# Antibody Fv variants against a PadR-family regulator

An arginine on a target loop stood out at this site, held between backbone hydrogen bonds from the antibody's heavy chain and a salt bridge from its light chain. The target was a PadR-family DNA-binding transcriptional regulator from Bacteroidota. Every structure and outcome here was computed, with no binding experiment behind it.

Target sequence: MYSKELLKGTLSVIVLNILAENGRMYGYEIFQKVKELSDGKILLKDGSLYPALQKMKKEGLLTCEEVYIGKRIRKYYLLTKKGKEEKVHYLEELQDFIATISKVINPQLKIS

Starting Fv: VH: QITLKESGPTLVKPTQTLTLTCTVSGFSVSSAVIHWIRQPPGKALEWLGVIWVLGEKFYNAAFMSRLTITKDNSKNQVVLTMNNMDPVDTATYYCARELGPLLAFDYWGQGTLVTVSS VL: DIQMTQSPSSLSASVGDRVTITCKASQDVRKLLAWYQQKPGKAPKLLIYDASKRHTGVPDRFSGSGYGTDFTFTISSLQPEDIATYFCQQLRKAPFTFGQGTKLEIK

A model of the two together, with the target as the first chain:
């Protein structure tokens, strides 16, 4: 299980990738998929996932479709064209960041 | 191979309780949304209800007082129970998967005909 | 409840003909509309979702269009294997109601 501090800044890339691979999903499906792919090490909660989805929607990276179930609305999320395009950039940036941080943390590697 | 299969009795007497089991393969009910639908002979399809990933349920108001949908993640099964059956409930009963990317029912079971008569 | 009304109820056409079926919703369903094919004694098969998108493996002679309340399903060039009943379903608001179906026959 990872701290909120370690997850900060990666959540949008995780959501972008999940939606790109699986298509349209409602919020709980995104939560479950992240849990499955991380072998339970990443557990998104309503308090962190929903604000991230709202922010990404405001940024134009995703949109939602609303389905009415009695008095409740079930929201399904999918990437916009912008979201699909930005995913590639964000994923490359994150991968480079991880590689860079690995070198900073483990400077004793004998590889020049 | 994604499959769904309905099983249970094909003949039920009036007032009895119908129990149908939807057994799925090729995916897990723990991460799926399953619907129940029926089709009376020669008539339109009628949506009965749904069970979501966490076990939350919603039923068509026309059947709500008689209808229960449950699931067993360990057996990969969804169970429909309908109380107080009547001859008008004679129909083919289907379970179907909803897939979020499609927001539609992409795979249906073959269906099972349930006849309600004395 | 949202009522789905299809027309025509039945239709007879020749191989190679263009076939059009319509579906009207009693309330706005946006694009949340699916089309299914059902052959006698068989379960329904998904053809079109989101009003206009073909499901994987569905031939491109099948198409759909519409938004809101008025929807159209088209077979551009009818084939012998297309004999079936076709119906729409709205996915906007539970109960997720179906049209009554259109029976298609080849003459």
């Amino acid at each position: 299980m990872y701290s909120k501090e370690l997850l900060k800044g990666t959540l949008s890339v995780i959501v972008l990738n999940i939606l790109a691979e699986n298509g349209r999903m409602y919020g709980y499906e995104i939560f479950q998929k992240v849990k499955e792919l991380s072998d339970g090490k990443i557990l998104l909660k309503d308090g962190s996932l929903y604000p991230a989805l709202q922010k990404m929607k405001k940024e134009g990276l995703l949109t939602c479709e609303e389905v009415y179930i009695g008095k409740r609305i079930r929201k399904y999320y999918l990437l916009t064209k912008k979201g699909k395009e930005e995913k590639v950039h964000y994923l490359e940036e994150l991968q480079d960041f991880i590689a860079t941080i690995s070198k900073v943390i483990n400077p004793q590697l004998k590889i020049s | 191979q994604i499959t769904l299969k309905e099983s249970g009795p094909t003949l039920v007497k009036p007032t009895q309780t119908l129990t149908l089991t939807c057994t799925v393969s090729g995916f897990s009910v723990s991460s799926a949304v399953i619907h129940w639908i029926r089709q009376p002979p020669g008539k339109a399809l009628e949506w009965l209800g749904v069970i979501w990933v966490l076990g939350e349920k919603f039923y068509n108001a026309a059947f709500m007082s008689r209808l229960t949908i449950t699931k067993d993640n360990s057996k990969n099964q969804v169970v429909l129970t309908m109380n107080n059956m009547d001859p008008v409930d004679t129909a083919t009963y289907y379970c179907a998967r909803e897939l979020g990317p499609l927001l539609a029912f992409d795979y249906w079971g073959q269906g099972t005909l349930v006849t309600v008569s004395s | 409840d949202i009522q789905m009304t299809q027309s025509p109820s039945s239709l007879s056409a020749s191989v190679g003909d263009r076939v059009t079926i319509t579906c009207k919703a009693s309330q706005d369903v946006r694009k949340l509309l699916a089309w299914y094919q059902q052959k006698p004694g068989k379960a329904p098969k998904l053809l079109i979702y989101d009003a206009s998108k073909r499901h994987t493996g569905v031939p491109d002679r099948f198409s759909g269009s519409g938004y809101g309340t008025d929807f159209t399903f088209t077979i551009s060039s009818l084939q012998p294997e297309d004999i079936a009943t076709y119906f729409c379903q709205q996915l906007r608001k539970a109960p997720f109601t179906f049209g009554q179906g259109t029976k298609l026959e080849i003459k």

Numbering ran sequentially along each chain, without an antibody scheme. The arginine was target Arg24, contacted by heavy-chain CDR-H3 and light-chain Asp50. CDR-H2 covered target Tyr26, Tyr28, Ile69, Arg72 and Arg74, while CDR-L3 followed the target strand from Glu65 to Ile69. Each mutant was built on and compared with the reference, the best design so far, which was initially the starting Fv.

## 1. Heavy-chain 54, light-chain 32

The variant with heavy-chain Leu54 to Lys and light-chain Leu32 to Val lost much of its predicted affinity. The leucines had rested against target Tyr28 and Glu65, respectively. Lysine added charge and valine shortened the reach, but no reliable pose emerged to show which mattered.

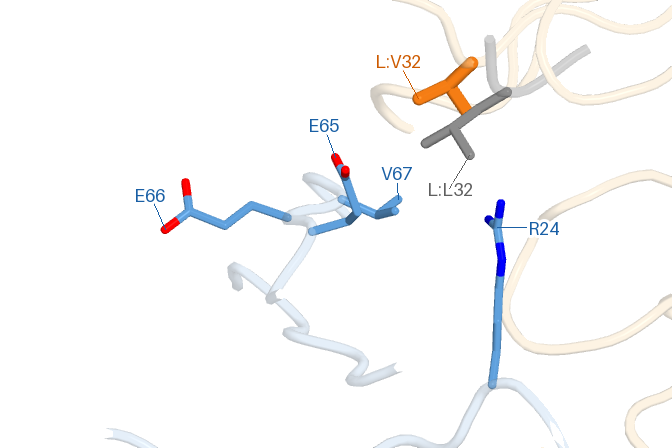
Light-chain Leu32 (gray) to Val (orange), with target Arg24, Glu65, Glu66 and Val67 in blue. Only one of the repeated predictions is pictured each time, with dashes for its possible hydrogen bonds; the text counts only contacts that most of the models share.

## 2. Heavy-chain 56 and 103

With heavy-chain Glu56 to Asn and Leu103 to Ile, computed affinity decreased relative to the reference. Neutral asparagine gave up salt bridges to target Arg72 and Arg74. Isoleucine, which branches nearer the backbone, stayed against target Arg24 but lost Val67 and Tyr76. Either loss could have been responsible.

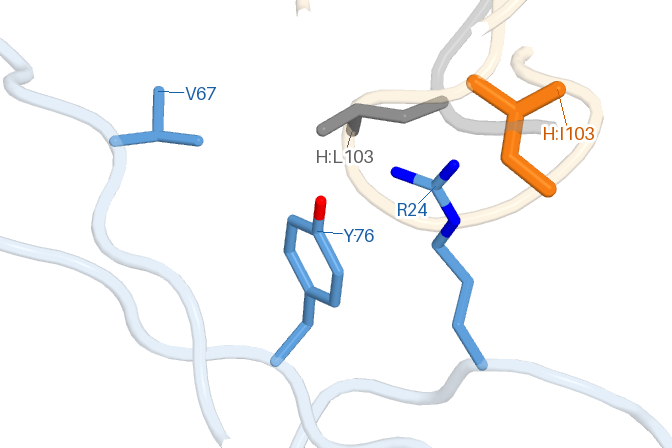
Heavy-chain Leu103 to Ile, with target Arg24, Val67 and Tyr76.

## 3. Heavy-chain 98, light-chain 92

Upon changing heavy-chain Glu98 to Tyr and light-chain Arg92 to Tyr, the complex was predicted to form about as readily. The first replacement removed a hydrogen bond to target Tyr76. The second dropped bonds to target Glu65 and Glu66 but preserved backbone pairing and packing with Tyr68. Light-chain Lys31 picked up a salt bridge to target Glu65, perhaps compensating. Neither replacement was kept.

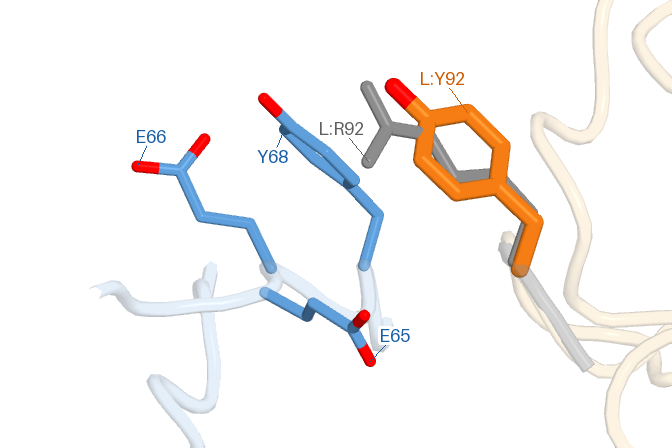
Light-chain Arg92 to Tyr, with target Glu65, Glu66 and Tyr68.

## 4. Heavy-chain 56 and 100

For the mutant with heavy-chain Glu56 to Leu and Gly100 to Gln, predicted affinity fell sharply. Leucine could not replace the salt bridges to target Arg72 and Arg74, and glutamine may have disturbed the backbone that bonded to target Arg24. The modelled complex was too uncertain to confirm either idea.

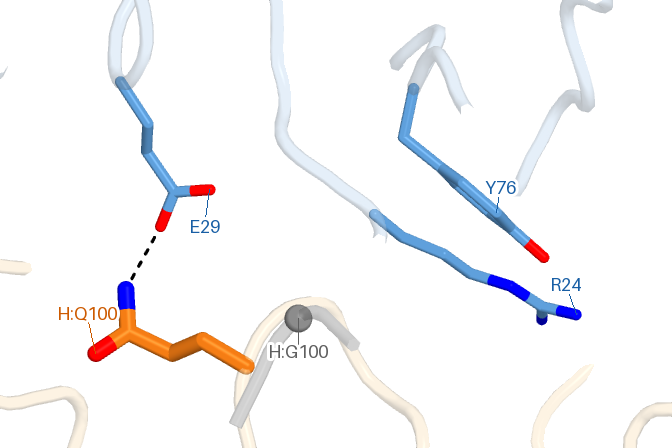
Heavy-chain Gly100 to Gln, with target Arg24, Glu29 and Tyr76.

## 5. Heavy-chain 102 and 105

The variant with heavy-chain Leu102 to Gly and Phe105 to Leu lost predicted affinity. Position 102 no longer made its backbone hydrogen bond to target Arg24, and packing on target Tyr26, Tyr28 and Gly70 thinned elsewhere. Position 105 had no lasting target contact before or after, so any effect there was probably indirect.

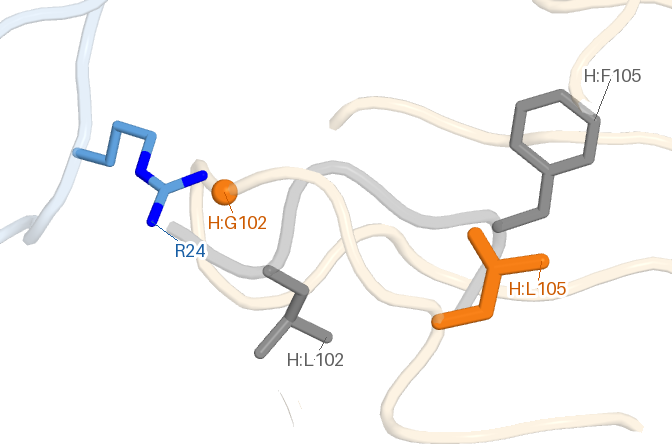
Heavy-chain Leu102 to Gly and Phe105 to Leu, with target Arg24.

## 6. Heavy-chain 100 and 102

With heavy-chain Gly100 to Lys and Leu102 to Gly, computed affinity roughly matched the reference, which was retained. Both positions lost their backbone hydrogen bonds to target Arg24, and contacts with target Tyr76 receded. The long lysine bonded to the backbone of target Asn22, possibly offsetting those losses.

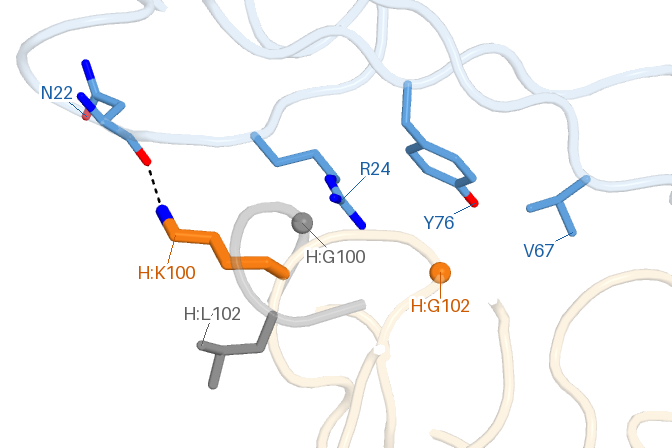
Heavy-chain Gly100 to Lys and Leu102 to Gly, with target Asn22, Arg24, Val67 and Tyr76.

## 7. Heavy-chain 52, light-chain 96

Upon changing heavy-chain Trp52 to Val and light-chain Phe96 to Tyr, the complex was predicted to form far less readily. The tryptophan had covered target Tyr26, Ile69 and Arg74, and the phenylalanine Val67 and Ile69. Altering two neighbours of target Ile69 together may have spoiled that hydrophobic patch, though no dependable structure resulted.

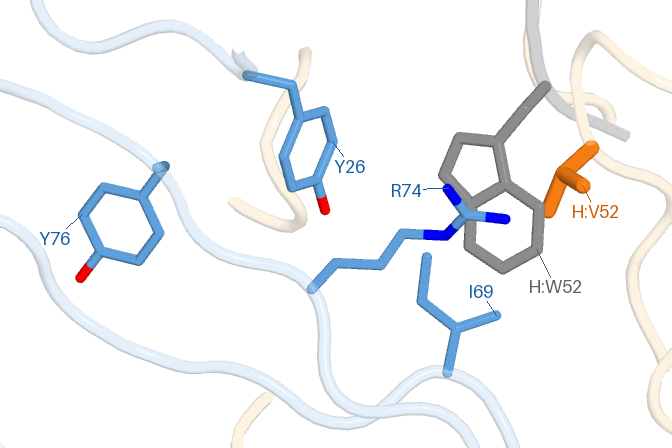
Heavy-chain Trp52 to Val, with target Tyr26, Ile69 and Arg74.

## 8. Heavy-chain 52, light-chain 91

For the mutant with heavy-chain Trp52 to Met and light-chain Leu91 to Tyr, expected affinity fell. Methionine lacked the broad ring that had spanned target Tyr26, Ile69 and Arg74, while tyrosine enlarged a residue that had only grazed target Val67. The binder could not be placed reliably, leaving the cause open.

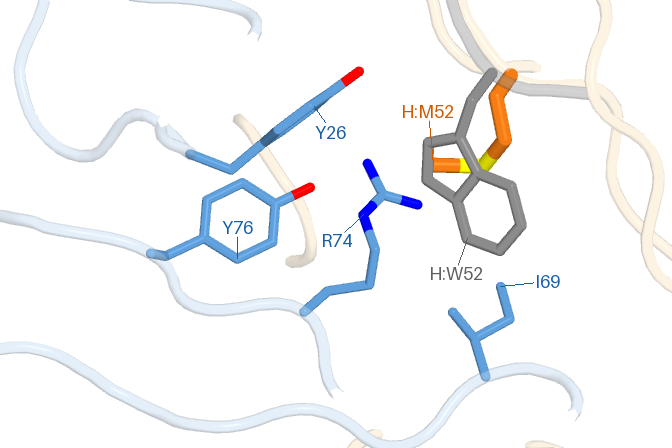
Heavy-chain Trp52 to Met, with target Tyr26, Ile69 and Arg74.

## 9. Heavy-chain 52 and 101

The variant with heavy-chain Trp52 to Gln and Pro101 to His roughly kept its predicted affinity and was not adopted. Glutamine exchanged ring packing for a hydrogen bond to target Arg74. Histidine retained the backbone bond to target Arg24 and also lay against it. The tryptophan thus appeared replaceable when other contacts made up the difference.

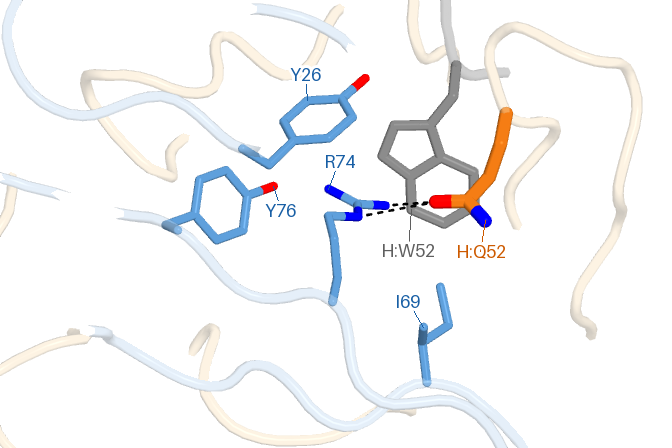
Heavy-chain Trp52 to Gln, with target Tyr26, Ile69 and Arg74.

## 10. Heavy-chain 31, light-chain 32

With heavy-chain Ser31 to Pro and light-chain Leu32 to Ile, computed affinity decreased. Proline lost only a glancing contact with target Glu36, while isoleucine merely brushed target Glu65, where leucine had packed. Target Arg74 switched its salt bridge from heavy-chain Glu56 to Glu98, and heavy-chain Gly100 released target Arg24, suggesting a wider disturbance.

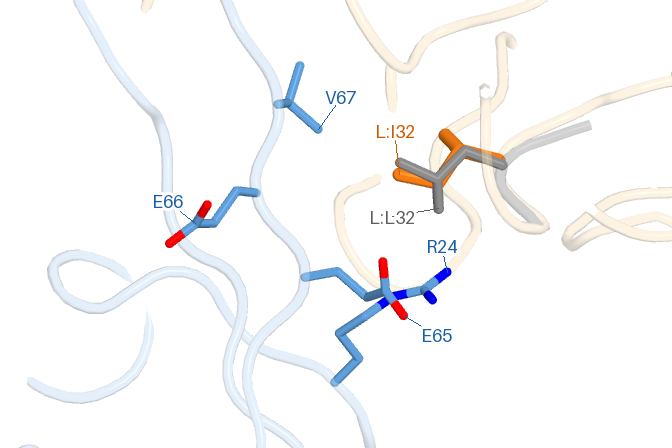
Light-chain Leu32 to Ile, with target Arg24, Glu65, Glu66 and Val67.

## 11. Light-chain 92 and 93

Upon changing light-chain Arg92 to Tyr and Lys93 to Ile, the complex was predicted to form far less readily. Both original residues had lain against target Tyr68, with the arginine also bridging to Glu65. No credible pose remained. The same tyrosine had been tolerated in mutant 3, so suspicion fell on the isoleucine or on removing both positive charges together.

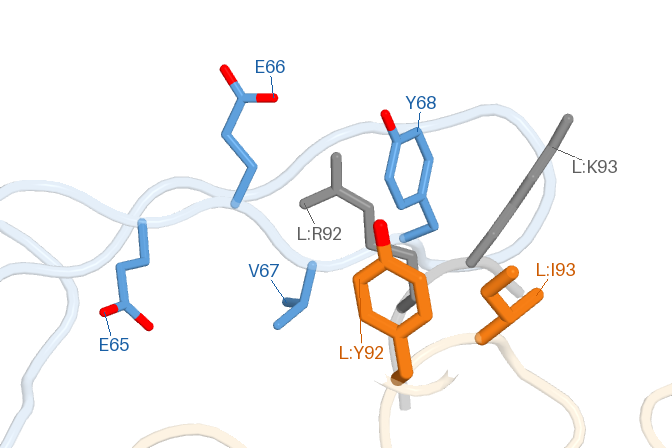
Light-chain Arg92 to Tyr and Lys93 to Ile, with target Glu65 through Tyr68.

## 12. Heavy-chain 53 and 101

For the mutant with heavy-chain Val53 to Pro and Pro101 to Ser, predicted affinity rose, and it became the reference. Position 53 still packed against target Tyr28. Serine kept the existing hydrogen bond to target Arg24 and added one between their backbones. Unlike proline, serine has a backbone NH to donate, a plausible source of the gain, although neither replacement was tested alone.

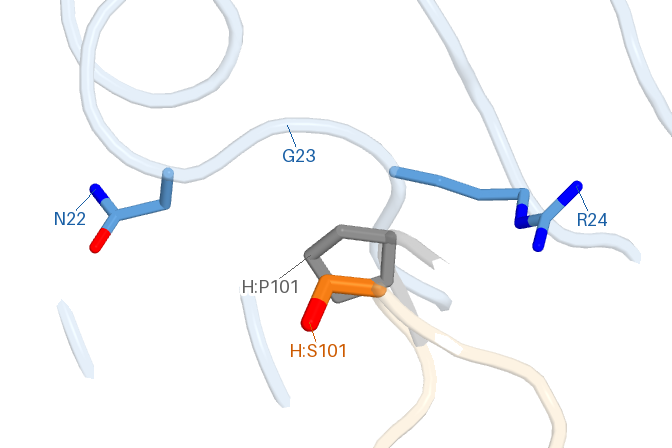
Heavy-chain Pro101 to Ser, with target Asn22, Gly23 and Arg24.

## 13. Heavy-chain 58 and 100

The variant with heavy-chain Phe58 to Leu and Gly100 to Leu lost a great deal of predicted affinity. Position 58 kept target Ile69 but lost Gly70, and light-chain Ala94 and Phe96 came away from that isoleucine. Position 100 traded backbone hydrogen bonds with target Arg24 and Glu29 for packing on Tyr26, Glu29 and Tyr76, possibly a poor exchange beside charged groups.

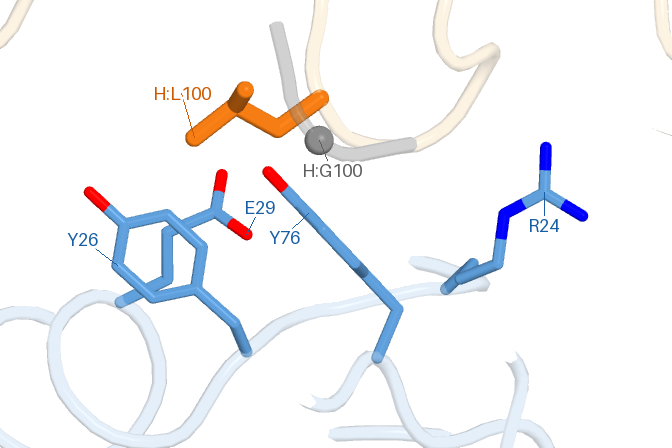
Heavy-chain Gly100 to Leu, with target Arg24, Tyr26, Glu29 and Tyr76.

## 14. Heavy-chain 53, light-chain 50

With heavy-chain Pro53 to Trp and light-chain Asp50 to Gly, computed affinity decreased steeply. Glycine erased the salt bridge to target Arg24. Tryptophan engaged target Glu29, Gln32 and Lys33 instead of Tyr28, and the binder shifted, shedding contacts with target Tyr76 and Glu65. The added surface apparently could not repay those losses.

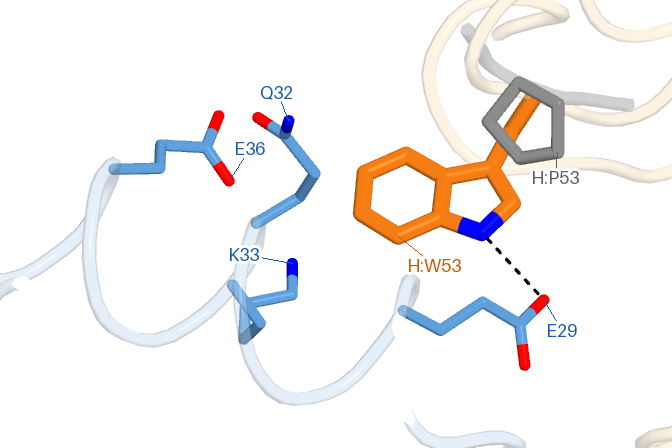
Heavy-chain Pro53 to Trp, with the old binder overlaid on the new pose beside target Glu29, Gln32, Lys33 and Glu36.

## 15. Heavy-chain 33 and 100

Upon changing heavy-chain Val33 to Thr and Gly100 to Ser, the complex was predicted to form more readily, and both replacements entered the reference. Serine kept the backbone bond to target Arg24, hydrogen-bonded to Glu29 through its hydroxyl and packed against Tyr76. Threonine gave up valine's contact with target Tyr26, and heavy-chain Glu98 lost its bond to target Tyr76. The contacts pointed toward serine, without isolating its share.

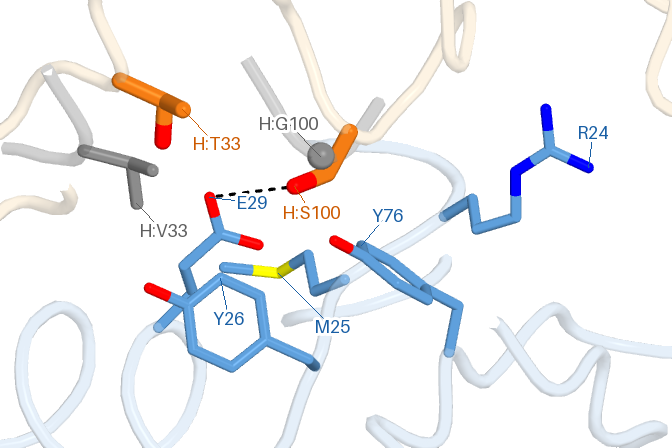
Heavy-chain Gly100 to Ser and Val33 to Thr, with target Arg24, Tyr26, Glu29 and Tyr76.

## 16. Heavy-chain 100, light-chain 50

For the mutant with heavy-chain Ser100 to Gln and light-chain Asp50 to Arg, expected affinity fell far below the reference. Glutamine held only the hydrogen bond to target Glu29. Arginine reached target Glu65 but put a positive charge beside Arg24, where a salt bridge had been. Heavy-chain Ser101 and Leu102 each lost a bond to target Arg24, suggesting that its whole network had loosened.

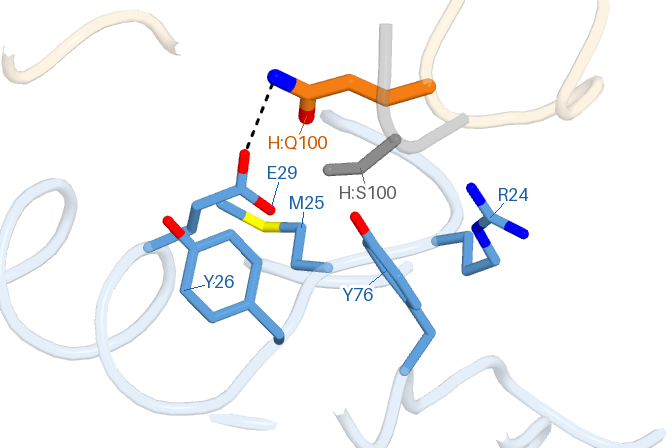
Heavy-chain Ser100 to Gln, with target Arg24, Glu29 and Tyr76.

## 17. Heavy-chain 103, light-chain 93

The variant with heavy-chain Leu103 to Phe and light-chain Lys93 to Asn lost predicted affinity. Phenylalanine still met target Arg24, Val67 and Tyr76, and asparagine still met Tyr68. Apart from a lost backbone bond between heavy-chain Leu102 and target Arg24, the contacts offered little explanation.

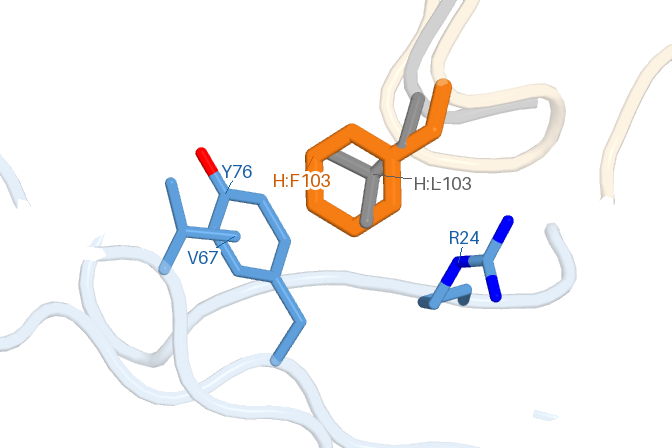
Heavy-chain Leu103 to Phe, with target Arg24, Val67 and Tyr76.

## 18. Heavy-chain 98 and 100

With heavy-chain Glu98 to Ile and Ser100 to Tyr, computed affinity decreased greatly. Isoleucine lost a faint contact with target Tyr76. Tyrosine retained the backbone bond to target Arg24 and lay against Tyr26, Glu29 and Tyr76, but lacked serine's hydrogen bond to Glu29. Covering that carboxylate without bonding to it may have been costly.

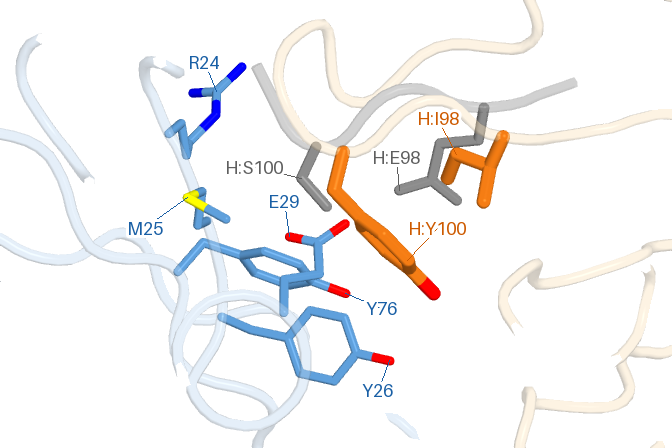
Heavy-chain Ser100 to Tyr and Glu98 to Ile, with target Arg24, Tyr26, Glu29 and Tyr76.

## The resulting design and the target's preferences

Mutant 15 was the best overall, with predicted binding far stronger than the start. It carried heavy-chain Val33 to Thr, Val53 to Pro, Gly100 to Ser and Pro101 to Ser, and its interface was modelled with confidence.

Final Fv: VH: QITLKESGPTLVKPTQTLTLTCTVSGFSVSSATIHWIRQPPGKALEWLGVIWPLGEKFYNAAFMSRLTITKDNSKNQVVLTMNNMDPVDTATYYCARELSSLLAFDYWGQGTLVTVSS VL: DIQMTQSPSSLSASVGDRVTITCKASQDVRKLLAWYQQKPGKAPKLLIYDASKRHTGVPDRFSGSGYGTDFTFTISSLQPEDIATYFCQQLRKAPFTFGQGTKLEIK

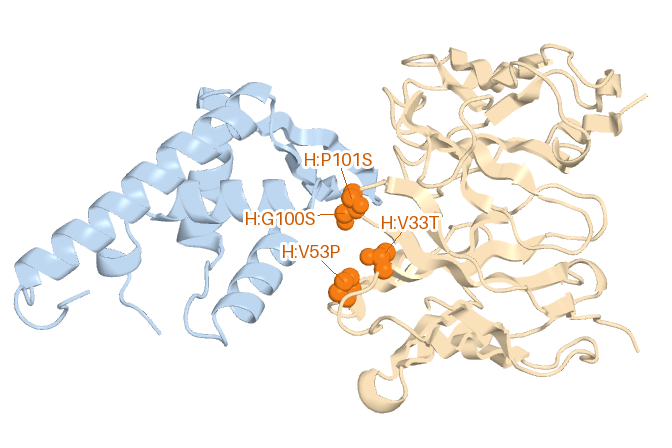
The final complex, with the target pale blue, the binder pale orange and side chains that differ from the start as orange spheres.

Because replacements came in pairs, preferences at single positions remained inferences. Around target Arg24, the predictions favored backbone hydrogen bonds from heavy-chain 100 to 102, leucine at heavy-chain 103 and an acidic residue at light-chain 50. Serine suited heavy-chain 101, with its free backbone NH, and heavy-chain 100, where a small hydroxyl reached target Glu29.

Elsewhere they favored an acid at heavy-chain 56 facing target Arg72 and Arg74, aromatic rings at heavy-chain 52 and 58 around target Ile69, and nonpolar heavy-chain Leu54 and light-chain Phe96 against target Tyr28 and Val67. Light-chain Arg30 and Leu32 held target Glu65, while light-chain 92 to 94 supplied backbone pairing and packing at target Tyr68.

The predictions argued against removing either acid facing the target's arginines, stripping both positive charges from light-chain 92 and 93, or putting β-branched residues at light-chain 32 or heavy-chain 103. Added bulk generally fared poorly at heavy-chain 53 and 100. The exception was lysine at 100, which found a new polar partner in a mutant that only broke even.